What makes a nanobody better against a GIY-YIG domain-containing protein: a residue-by-residue walkthrough

The target is a GIY-YIG domain-containing protein (possibly one domain of it), with this sequence: MKTYYVYILTNKNKTVLYVGVTNNLQRRLSEHVSHADHINAFTKRYNCHHLIYFEEHDDVNLAIEREKKLKGWRREKKNILISEFNPEWKFLESEFFV
The starting nanobody, numbered straight along the chain shown, is: DVQLVESGGGLVQAGGSLRLSCAASGFTFSSYAMYWGRQAPGKGREWVSGIFRRGRVTAYASSVKGRFTISRDNAKNTLYLQMNNLKPEDTALYYCVKGKNEFTFYPGRSDDFDYWGQGTQVTVSS

Computed backbone of the complex, before any changes:
Amino acid sequence: MKTYYVYILTNKNKTVLYVGVTNNLQRRLSEHVSHADHINAFTKRYNCHHLIYFEEHDDVNLAIEREKKLKGWRREKKNILISEFNPEWKFLESEFFV
Amino acid sequence: DVQLVESGGGLVQAGGSLRLSCAASGFTFSSYAMYWGRQAPGKGREWVSGIFRRGRVTAYASSVKGRFTISRDNAKNTLYLQMNNLKPEDTALYYCVKGKNEFTFYPGRSDDFDYWGQGTQVTVSS
Repeated sequence: MKTYYVYILTNKNKTVLYVGVTNNLQRRLSEHVSHADHINAFTKRYNCHHLIYFEEHDDVNLAIEREKKLKGWRREKKNILISEFNPEWKFLESEFFV
Repeated sequence: DVQLVESGGGLVQAGGSLRLSCAASGFTFSSYAMYWGRQAPGKGREWVSGIFRRGRVTAYASSVKGRFTISRDNAKNTLYLQMNNLKPEDTALYYCVKGKNEFTFYPGRSDDFDYWGQGTQVTVSS
């Protein structure tokens, strides 16, 4: 089974959110930290590398549709989603490192 | 060989508490999501709670949310379930469950459930 992730990153002060989709969250998180200036201008500009939310999908098209939907949500709605999943808003990237 | 050995079950009055433990061996414990499942008399198996590799992400079935707390100690290869405010409907055989793949976490879905322990009985009297 292939796994696709829709995920949300934030900066240290939790003031900015970035929504992404990938088929390899472990690698993508490393890319955001290591190559921020080459991978995504937004996450580089705001130092938006901390994972605070992820969800898994087994269908790439559903994952892409979900990512687009989340990008269109108001911040308040994203905050609710994140808080239900991660009430303490912990940085979660260590869950994906060896 | 994967081994999951549950303990800590018993007979308790409604409103009481129990702490279940699961000793894991035969795999790299810290690499996998772990779950608690249960099976009530005459019913199918259901998921109860899940916890990702380092314990920063957890999930709960709606019937136990706020009453049960899952945790893990990766240094001791041990999974825990603290059960508070127990109800007669919590009576079941409780199973420790290993996830199938590293870096996956599918709470509420059985397709990540690889290996089930033998279970520990929890009986809640009214």
Every structure here, and every call on whether a swap raised, lowered or preserved binding, came from computation and not from a lab measurement.

The first variant carried Val57Ile. Val57 sits in the second binding loop, CDR2, and in the starting design its side chain lay against the target's Phe54, Phe85 and Leu92, a greasy patch. The effect of the swap on binding, judged against the starting design, was predicted to be a reduction, so Val57 stayed. The model gave no trustworthy placement for the variant, so there are no new contacts to read. Isoleucine is just slightly larger than valine and equally greasy, and the contacts don't explain the result.

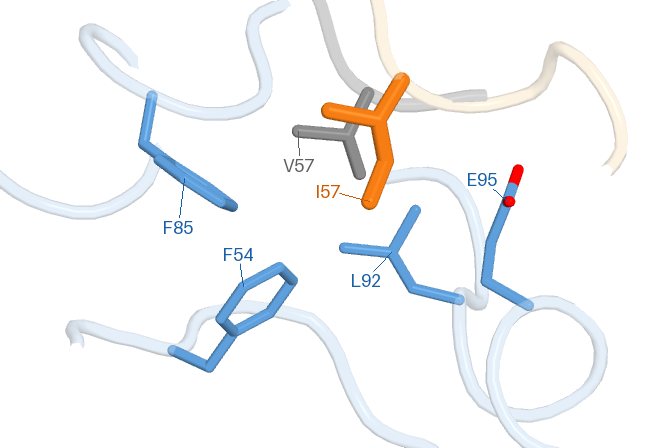
Val57Ile near the target's Phe54, Phe85, Leu92 and Glu95, with the old side chain in gray, the new one in orange and the target's residues in blue. Throughout, dashed lines are the polar contacts of just the one model drawn; the text goes by what most predictions agree on, which may be fewer bonds.

Next came Arg53Leu, also in CDR2. Arg53 was busy: its backbone hydrogen-bonded to the target's Glu95, while its side chain hydrogen-bonded to the backbone of Glu95 and Phe97 and lay against Glu95. Given this swap, the variant was expected to fall far short of the starting design in binding the target, and it was dropped. Its pose was too uncertain to list contacts. The likely reason is that leucine has neither a positive charge nor any side-chain hydrogen bonds to offer beside an acidic residue.

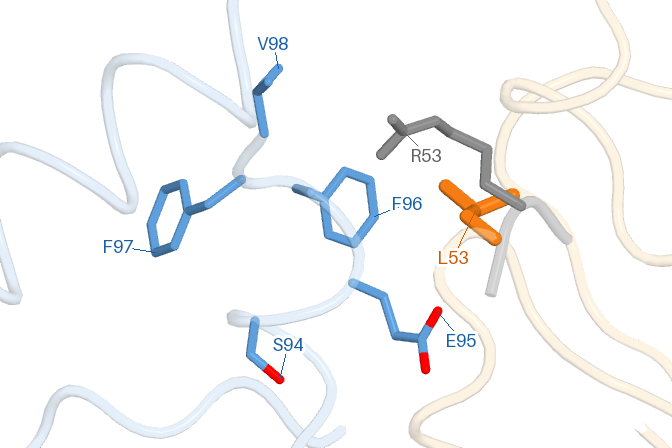
Arg53Leu, drawn with the target's Ser94, Glu95, Phe96, Phe97 and Val98.

The next variant paired Phe52Val + Phe103Thr. Phe52, in CDR2, lay against the target's Phe54, Glu95 and Phe96. Phe103, in the third loop, CDR3, lay against Gln26 and Phe96 and made a backbone hydrogen bond to Tyr5. The interaction between the target and this variant was predicted to suffer badly, and the starting design was kept. No reliable pose came out. Both swaps remove an aromatic ring from around Phe96, which probably hurt, but the pair can't tell us which loss mattered more.

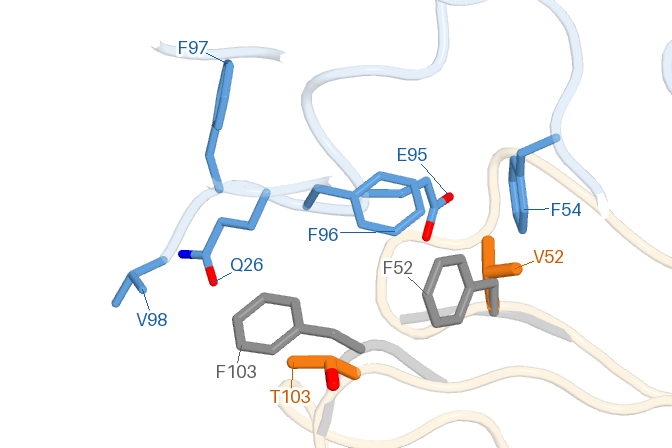
Phe52Val and Phe103Thr, laid onto the earlier design's pose, near the target's Gln26, Phe54, Glu95, Phe96, Phe97 and Val98.

Phe105Val was tried alone. Phe105 is in CDR3, and its one listed contact was a backbone hydrogen bond to the target's Glu56. The predicted effect on binding was a large reduction, and Phe105 stayed. The variant's placement couldn't be trusted. Since valine also has a backbone that can hydrogen-bond, the likelier problem is the side chain: valine is smaller and has no ring.

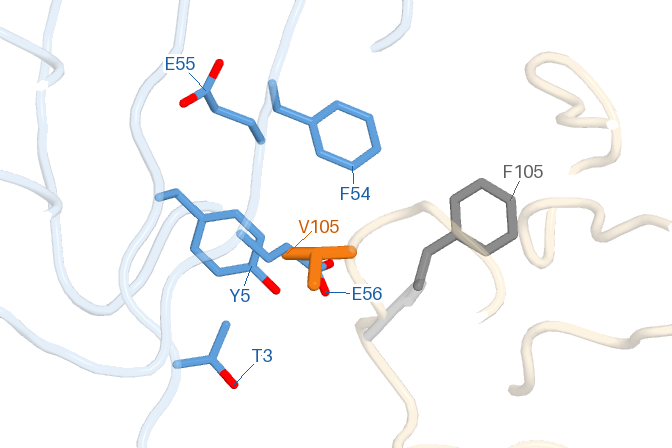
Phe105Val, laid onto the earlier design's pose, with the target's Thr3, Tyr5, Phe54, Glu55 and Glu56.

Phe103Asn + Phe105Glu then changed two CDR3 positions together. As before, Phe103 touched the target's Gln26 and Phe96 and bonded through its backbone to Tyr5, while the backbone of Phe105 bonded to Glu56. With both swaps in place, the variant was expected to fall far short of the starting design, which carried on unchanged. Again there was no dependable pose. Two greasy rings had become polar groups, one of them an acid placed near the target's acidic Glu56, so a poor match is plausible. The shares of the two swaps can't be separated.

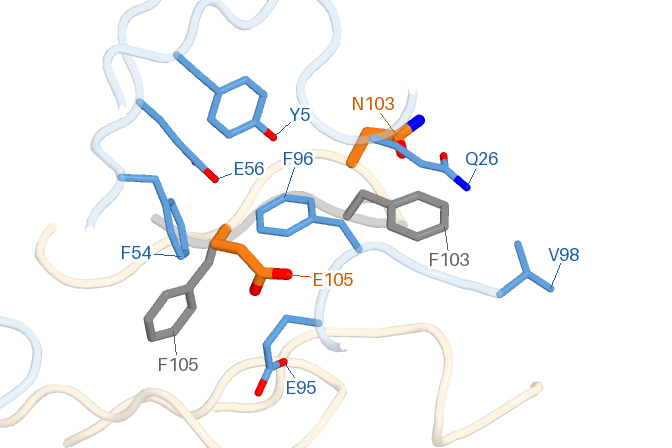
Phe103Asn and Phe105Glu, laid onto the earlier design's pose, near the target's Tyr5, Gln26, Phe54, Glu56, Glu95, Phe96 and Val98.

Tyr106Lys came next, still in CDR3. Tyr106 lay against the target's Met1 and Glu56 and hydrogen-bonded to Thr3. The interaction between the target and the Tyr106Lys variant was predicted to benefit, so Lys106 was carried forward into the working design. In the new model, Lys106 formed a salt bridge with Asp58 in place of the tyrosine's contacts. The probable gain is charge: a positive side chain suits an acidic stretch of the target.

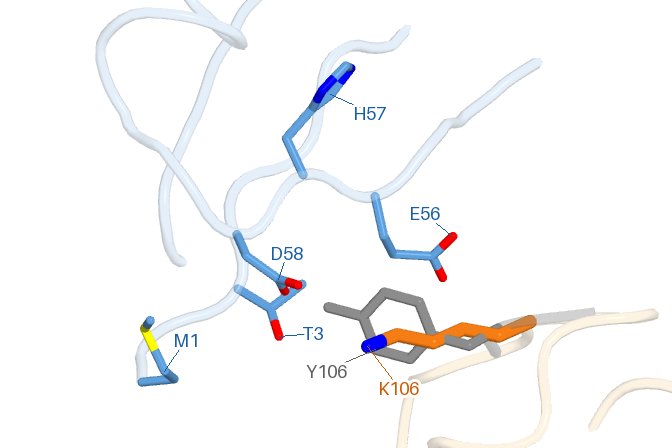
Tyr106Lys, with the target's Met1, Thr3, Glu56, His57 and Asp58.

On that new background, Phe105Asn was tested. Phe105 now lay against the target's Phe54 as well as making its backbone hydrogen bond to Glu56. Judged against the working design, the predicted effect on binding was a large reduction, and the swap was not kept. No firm pose was produced. Asparagine is small and polar, so it probably makes a poor partner for the ring of Phe54.

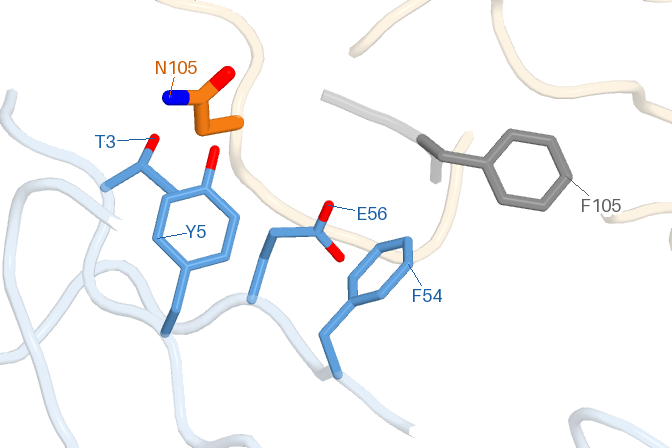
Phe105Asn, laid onto the earlier design's pose, near the target's Thr3, Tyr5, Phe54 and Glu56.

Arg53Leu was then tried again, this time with Lys106 present. Arg53 still made its backbone hydrogen bond to the target's Glu95 and its side-chain hydrogen bonds to the backbone of Glu95 and Phe97. The variant was expected to fall far short of the working design in binding the target, so Arg53 remained. The pose was once more unreliable. The same inference holds as on the starting background: leucine can't replace arginine's charge or hydrogen bonds.

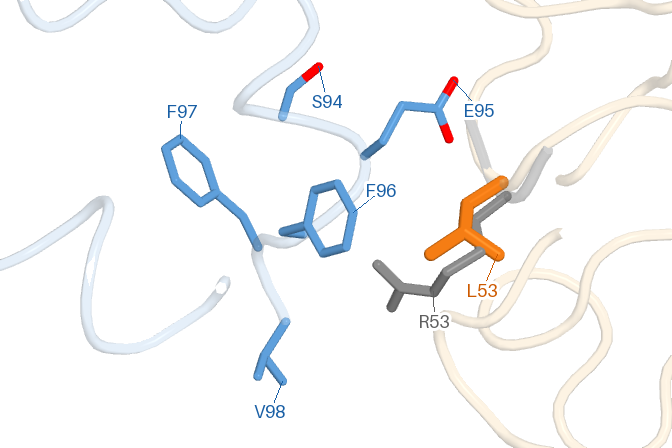
Arg53Leu on the Lys106 background, laid onto the earlier design's pose, with the target's Ser94, Glu95, Phe96, Phe97 and Val98.

Phe105Lys put a positive charge where the ring had been resting on the target's Phe54, with the Phe105 backbone bonded to Glu56. The interaction between the target and this variant was predicted to suffer heavily, and the working design stood. The model settled on no clear pose. A lysine near Glu56 might sound attractive, but the charge apparently didn't make up for the lost aromatic surface.

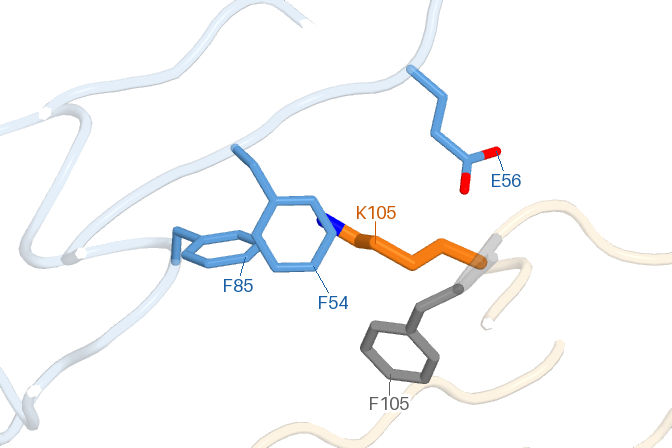
Phe105Lys near the target's Phe54, Glu56 and Phe85.

Phe52Tyr was about as conservative as a swap gets: same ring, plus a hydroxyl. Phe52 was lying against the target's Phe54, Glu95 and Phe96. The predicted effect on binding was nonetheless a large reduction, and Phe52 was retained. With no solid pose, the cause is uncertain. One possibility is that the added polar group fits badly in a contact that is largely greasy.

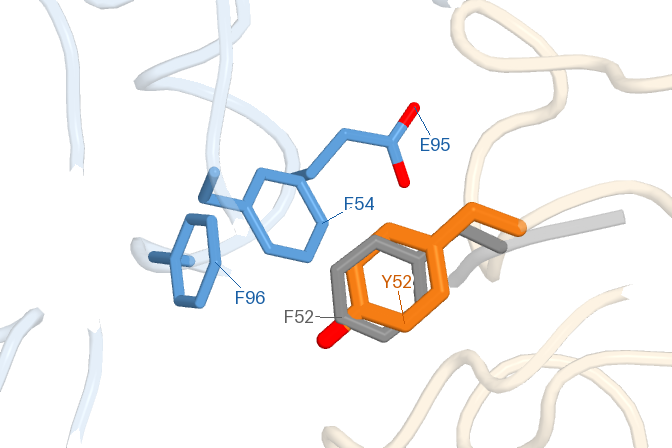
Phe52Tyr, with the target's Phe54, Glu95 and Phe96.

Arg53His followed, at the position whose backbone bonded to the target's Glu95 and whose side chain bonded to the backbone of Glu95 and Phe97. Given the swap, the variant was expected to fall far short of the working design, and it was set aside. Its contacts couldn't be assigned with confidence. Histidine is shorter than arginine and usually uncharged at neutral pH, so it probably can't do the same job beside Glu95.

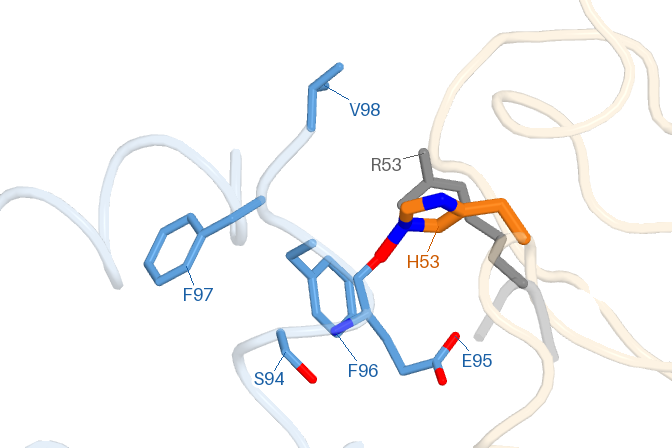
Arg53His near the target's Ser94, Glu95, Phe96, Phe97 and Val98.

Gly55Arg tested a spot in CDR2 with no side chain at all. Gly55 contributed a backbone hydrogen bond to the target's Glu95. The interaction between the target and the Gly55Arg variant was predicted to suffer greatly, so the glycine stayed. No usable pose emerged. Arginine is attractive to an acid on paper, but a long side chain probably doesn't fit where the loop had none.

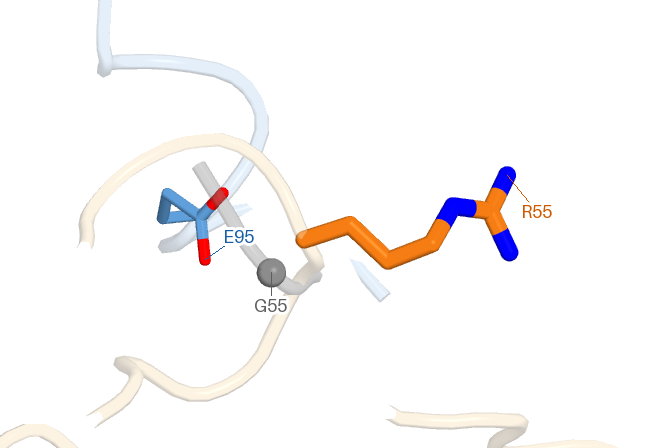
Gly55Arg, with the target's Glu95.

Phe103Lys + Thr104Trp changed two neighbors in CDR3. Phe103 had its contacts with the target's Gln26 and Phe96 and its backbone bond to Tyr5, while Thr104 made only slight contact with Tyr5 and Glu56. The predicted effect on binding was a reduction, and neither swap was kept. Here the model did show contacts. Lys103 hydrogen-bonded to Thr3 and lay against Thr3 and Glu56, and Trp104 lay against Phe54 with a backbone bond to Glu56. Against that, Arg53 lost its side-chain bond to the backbone of Phe97, Phe105 its backbone bond to Glu56, and Lys106 its salt bridge with Asp58. Those losses probably outweighed the gains, though the blame can't be divided between the two swaps.

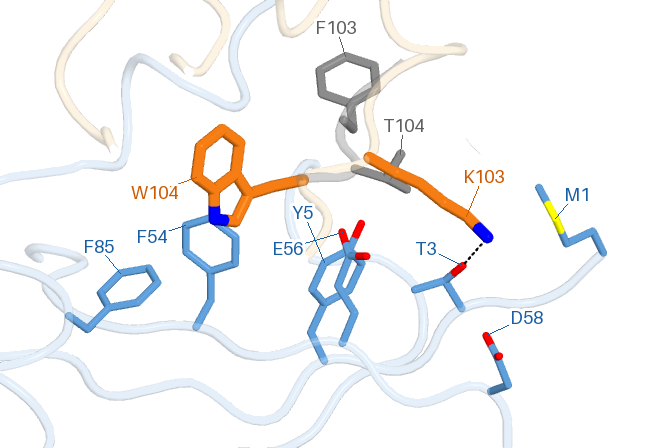
Phe103Lys and Thr104Trp near the target's Met1, Thr3, Tyr5, Phe54, Glu56, Asp58 and Phe85.

Thr58Tyr went in at the end of CDR2, where Thr58 only grazed the target's Phe85. The variant was expected to fall far short of the working design in binding the target, so Thr58 was left alone. No pose could be relied on. Tyrosine is much bulkier than threonine, and crowding is the likeliest explanation.

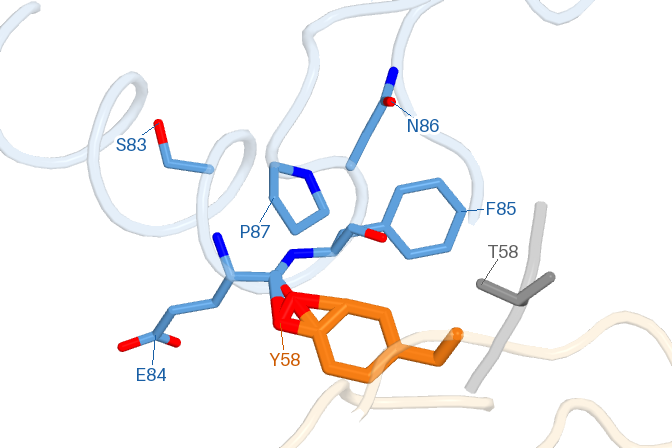
Thr58Tyr, with the target's Ser83, Glu84, Phe85, Asn86 and Pro87.

Val57Ile then returned, now alongside Lys106. In this background Val57 touched the target's Phe54, Phe85 and Leu92 and made a backbone hydrogen bond to Glu95. The interaction between the target and the Val57Ile variant was predicted to benefit, and Ile57 joined the working design. Ile57 lay against Phe85, Asn86 and Leu92, while the contact with Phe54 and the backbone bond were no longer listed. A slightly larger greasy side chain may suit this patch, but the contacts don't explain why the same swap was predicted to hurt in the starting design.

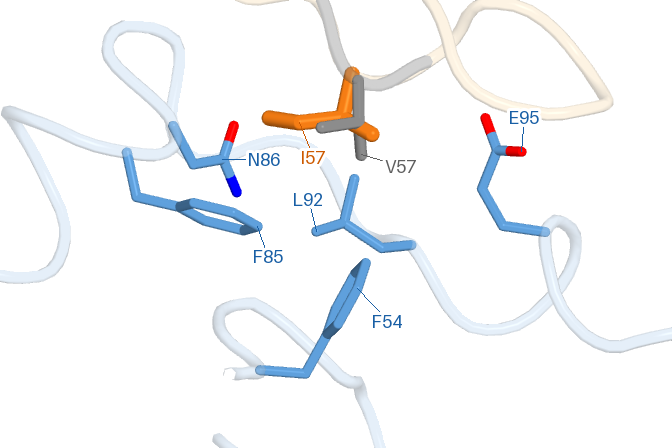
Val57Ile on the Lys106 background, near the target's Phe54, Phe85, Asn86, Leu92 and Glu95.

Phe52Ile kept the grease but removed the ring from the residue lying against the target's Phe54, Glu95 and Phe96. Its predicted effect on binding was a large reduction, and Phe52 was kept. Ile52 still touched Phe54 and Glu95 but lost Phe96. Around it, the backbone bonds of Arg53 and Gly55 to Glu95 disappeared, as did the side-chain bond from Arg54 to the backbone of Ser94. Arg56 gained a hydrogen bond to Ser94. Without the flat ring, the loop probably sat less well on the target.

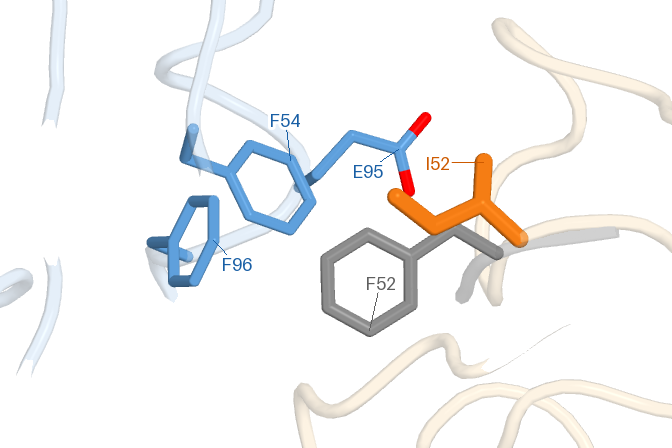
Phe52Ile, with the target's Phe54, Glu95 and Phe96.

Arg53Lys asked whether positive charge alone was enough at a position bonded to the target's Glu95 through its backbone and to the backbone of Glu95 and Phe97 through its side chain. The variant was expected to fall far short of the working design, and Arg53 stayed. No trustworthy pose was found. Lysine keeps the charge but has fewer groups for hydrogen bonding, which is probably what counted.

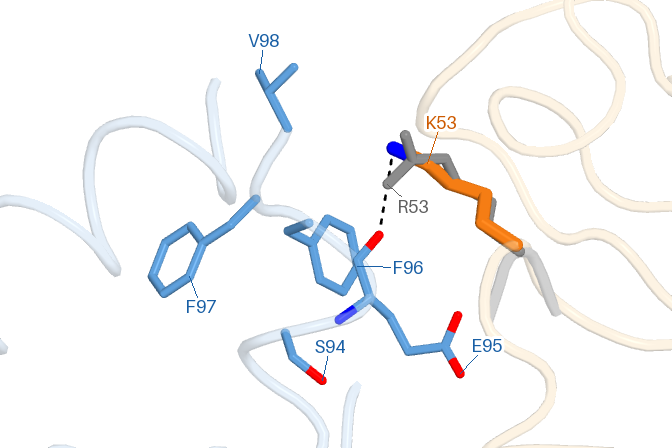
Arg53Lys near the target's Ser94, Glu95, Phe96, Phe97 and Val98.

Arg54Gln + Thr104Ser combined a CDR2 swap with a CDR3 one. The Arg54 side chain hydrogen-bonded to the backbone of the target's Ser94 and lay against Ser94 and Glu95, and its backbone bonded to Glu95. Thr104 made slight contact with Thr3, Tyr5 and Glu56. The interaction between the target and this variant was predicted to benefit, so both swaps were adopted. Gln54 kept the backbone bond and the contact with Glu95 but lost those with Ser94. Ser104 gained a hydrogen bond to Glu56, and Lys106 lost its salt bridge with Asp58. The new Ser104 bond may have helped, but the two swaps weren't tested apart.

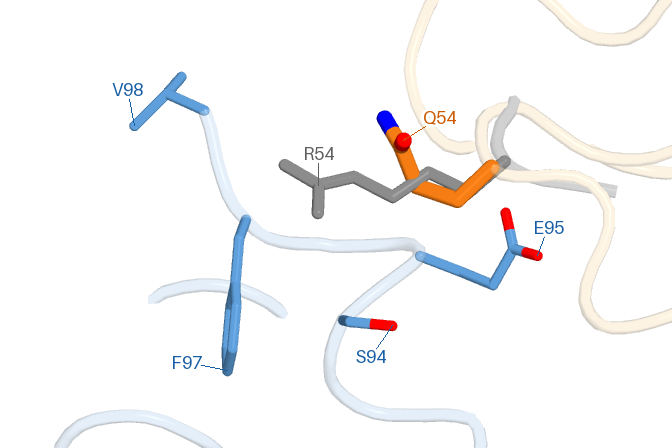
Arg54Gln, the CDR2 half of the pair made with Thr104Ser, near the target's Ser94, Glu95, Phe97 and Val98.

That last variant was the overall best, with Arg54Gln, Val57Ile, Thr104Ser and Tyr106Lys relative to the start. It was predicted to bind far better than the starting design, with moderate confidence in the modelled interface. Its sequence is: DVQLVESGGGLVQAGGSLRLSCAASGFTFSSYAMYWGRQAPGKGREWVSGIFRQGRITAYASSVKGRFTISRDNAKNTLYLQMNNLKPEDTALYYCVKGKNEFSFKPGRSDDFDYWGQGTQVTVSS

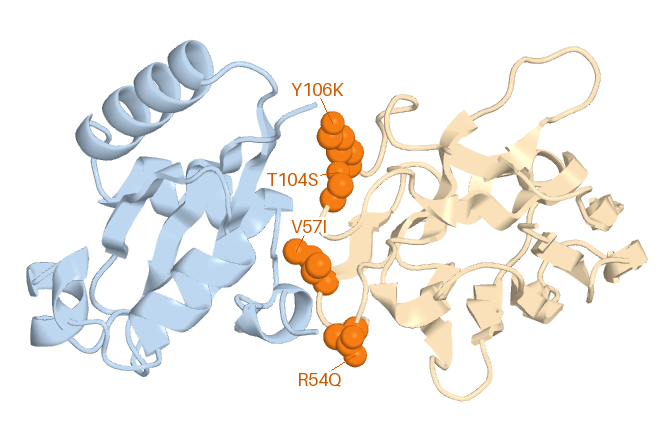
The whole final complex, with the target in pale blue, the nanobody in pale orange and the side chains that differ from the start as orange spheres.

So what does this target seem to want? The predictions favor an aromatic, ring-bearing phenylalanine at position 52, against the target's Phe54 and Phe96; tyrosine and isoleucine were both predicted to be much worse there. They favor arginine itself at 53, beside Glu95 and Phe97, since leucine, histidine and lysine all fell far short. They favor phenylalanine at 105, against Phe54, over valine, asparagine or lysine. Phe103 probably belongs on that list too, but it was only ever changed together with another residue.

Around that core, keep position 55 a glycine and 58 small: the one bulky swap tried at each was predicted to be much worse. Position 57 wants a modest greasy side chain facing Phe85, with isoleucine favored only once Lys106 was present. At 106, lysine was favored over tyrosine near the acidic Glu56 and Asp58, although its salt bridge was missing from the final model. Glutamine at 54 and serine at 104 were favored as a pair, so treat either one alone as an open question.

Two things to avoid, then: trading the key rings for polar, charged or merely greasy side chains, and assuming that a positive charge near an acid is enough. Lysine at 53 and 105 and arginine at 55 were all predicted to weaken binding. And retest small swaps when the background changes, because the prediction for Val57Ile reversed.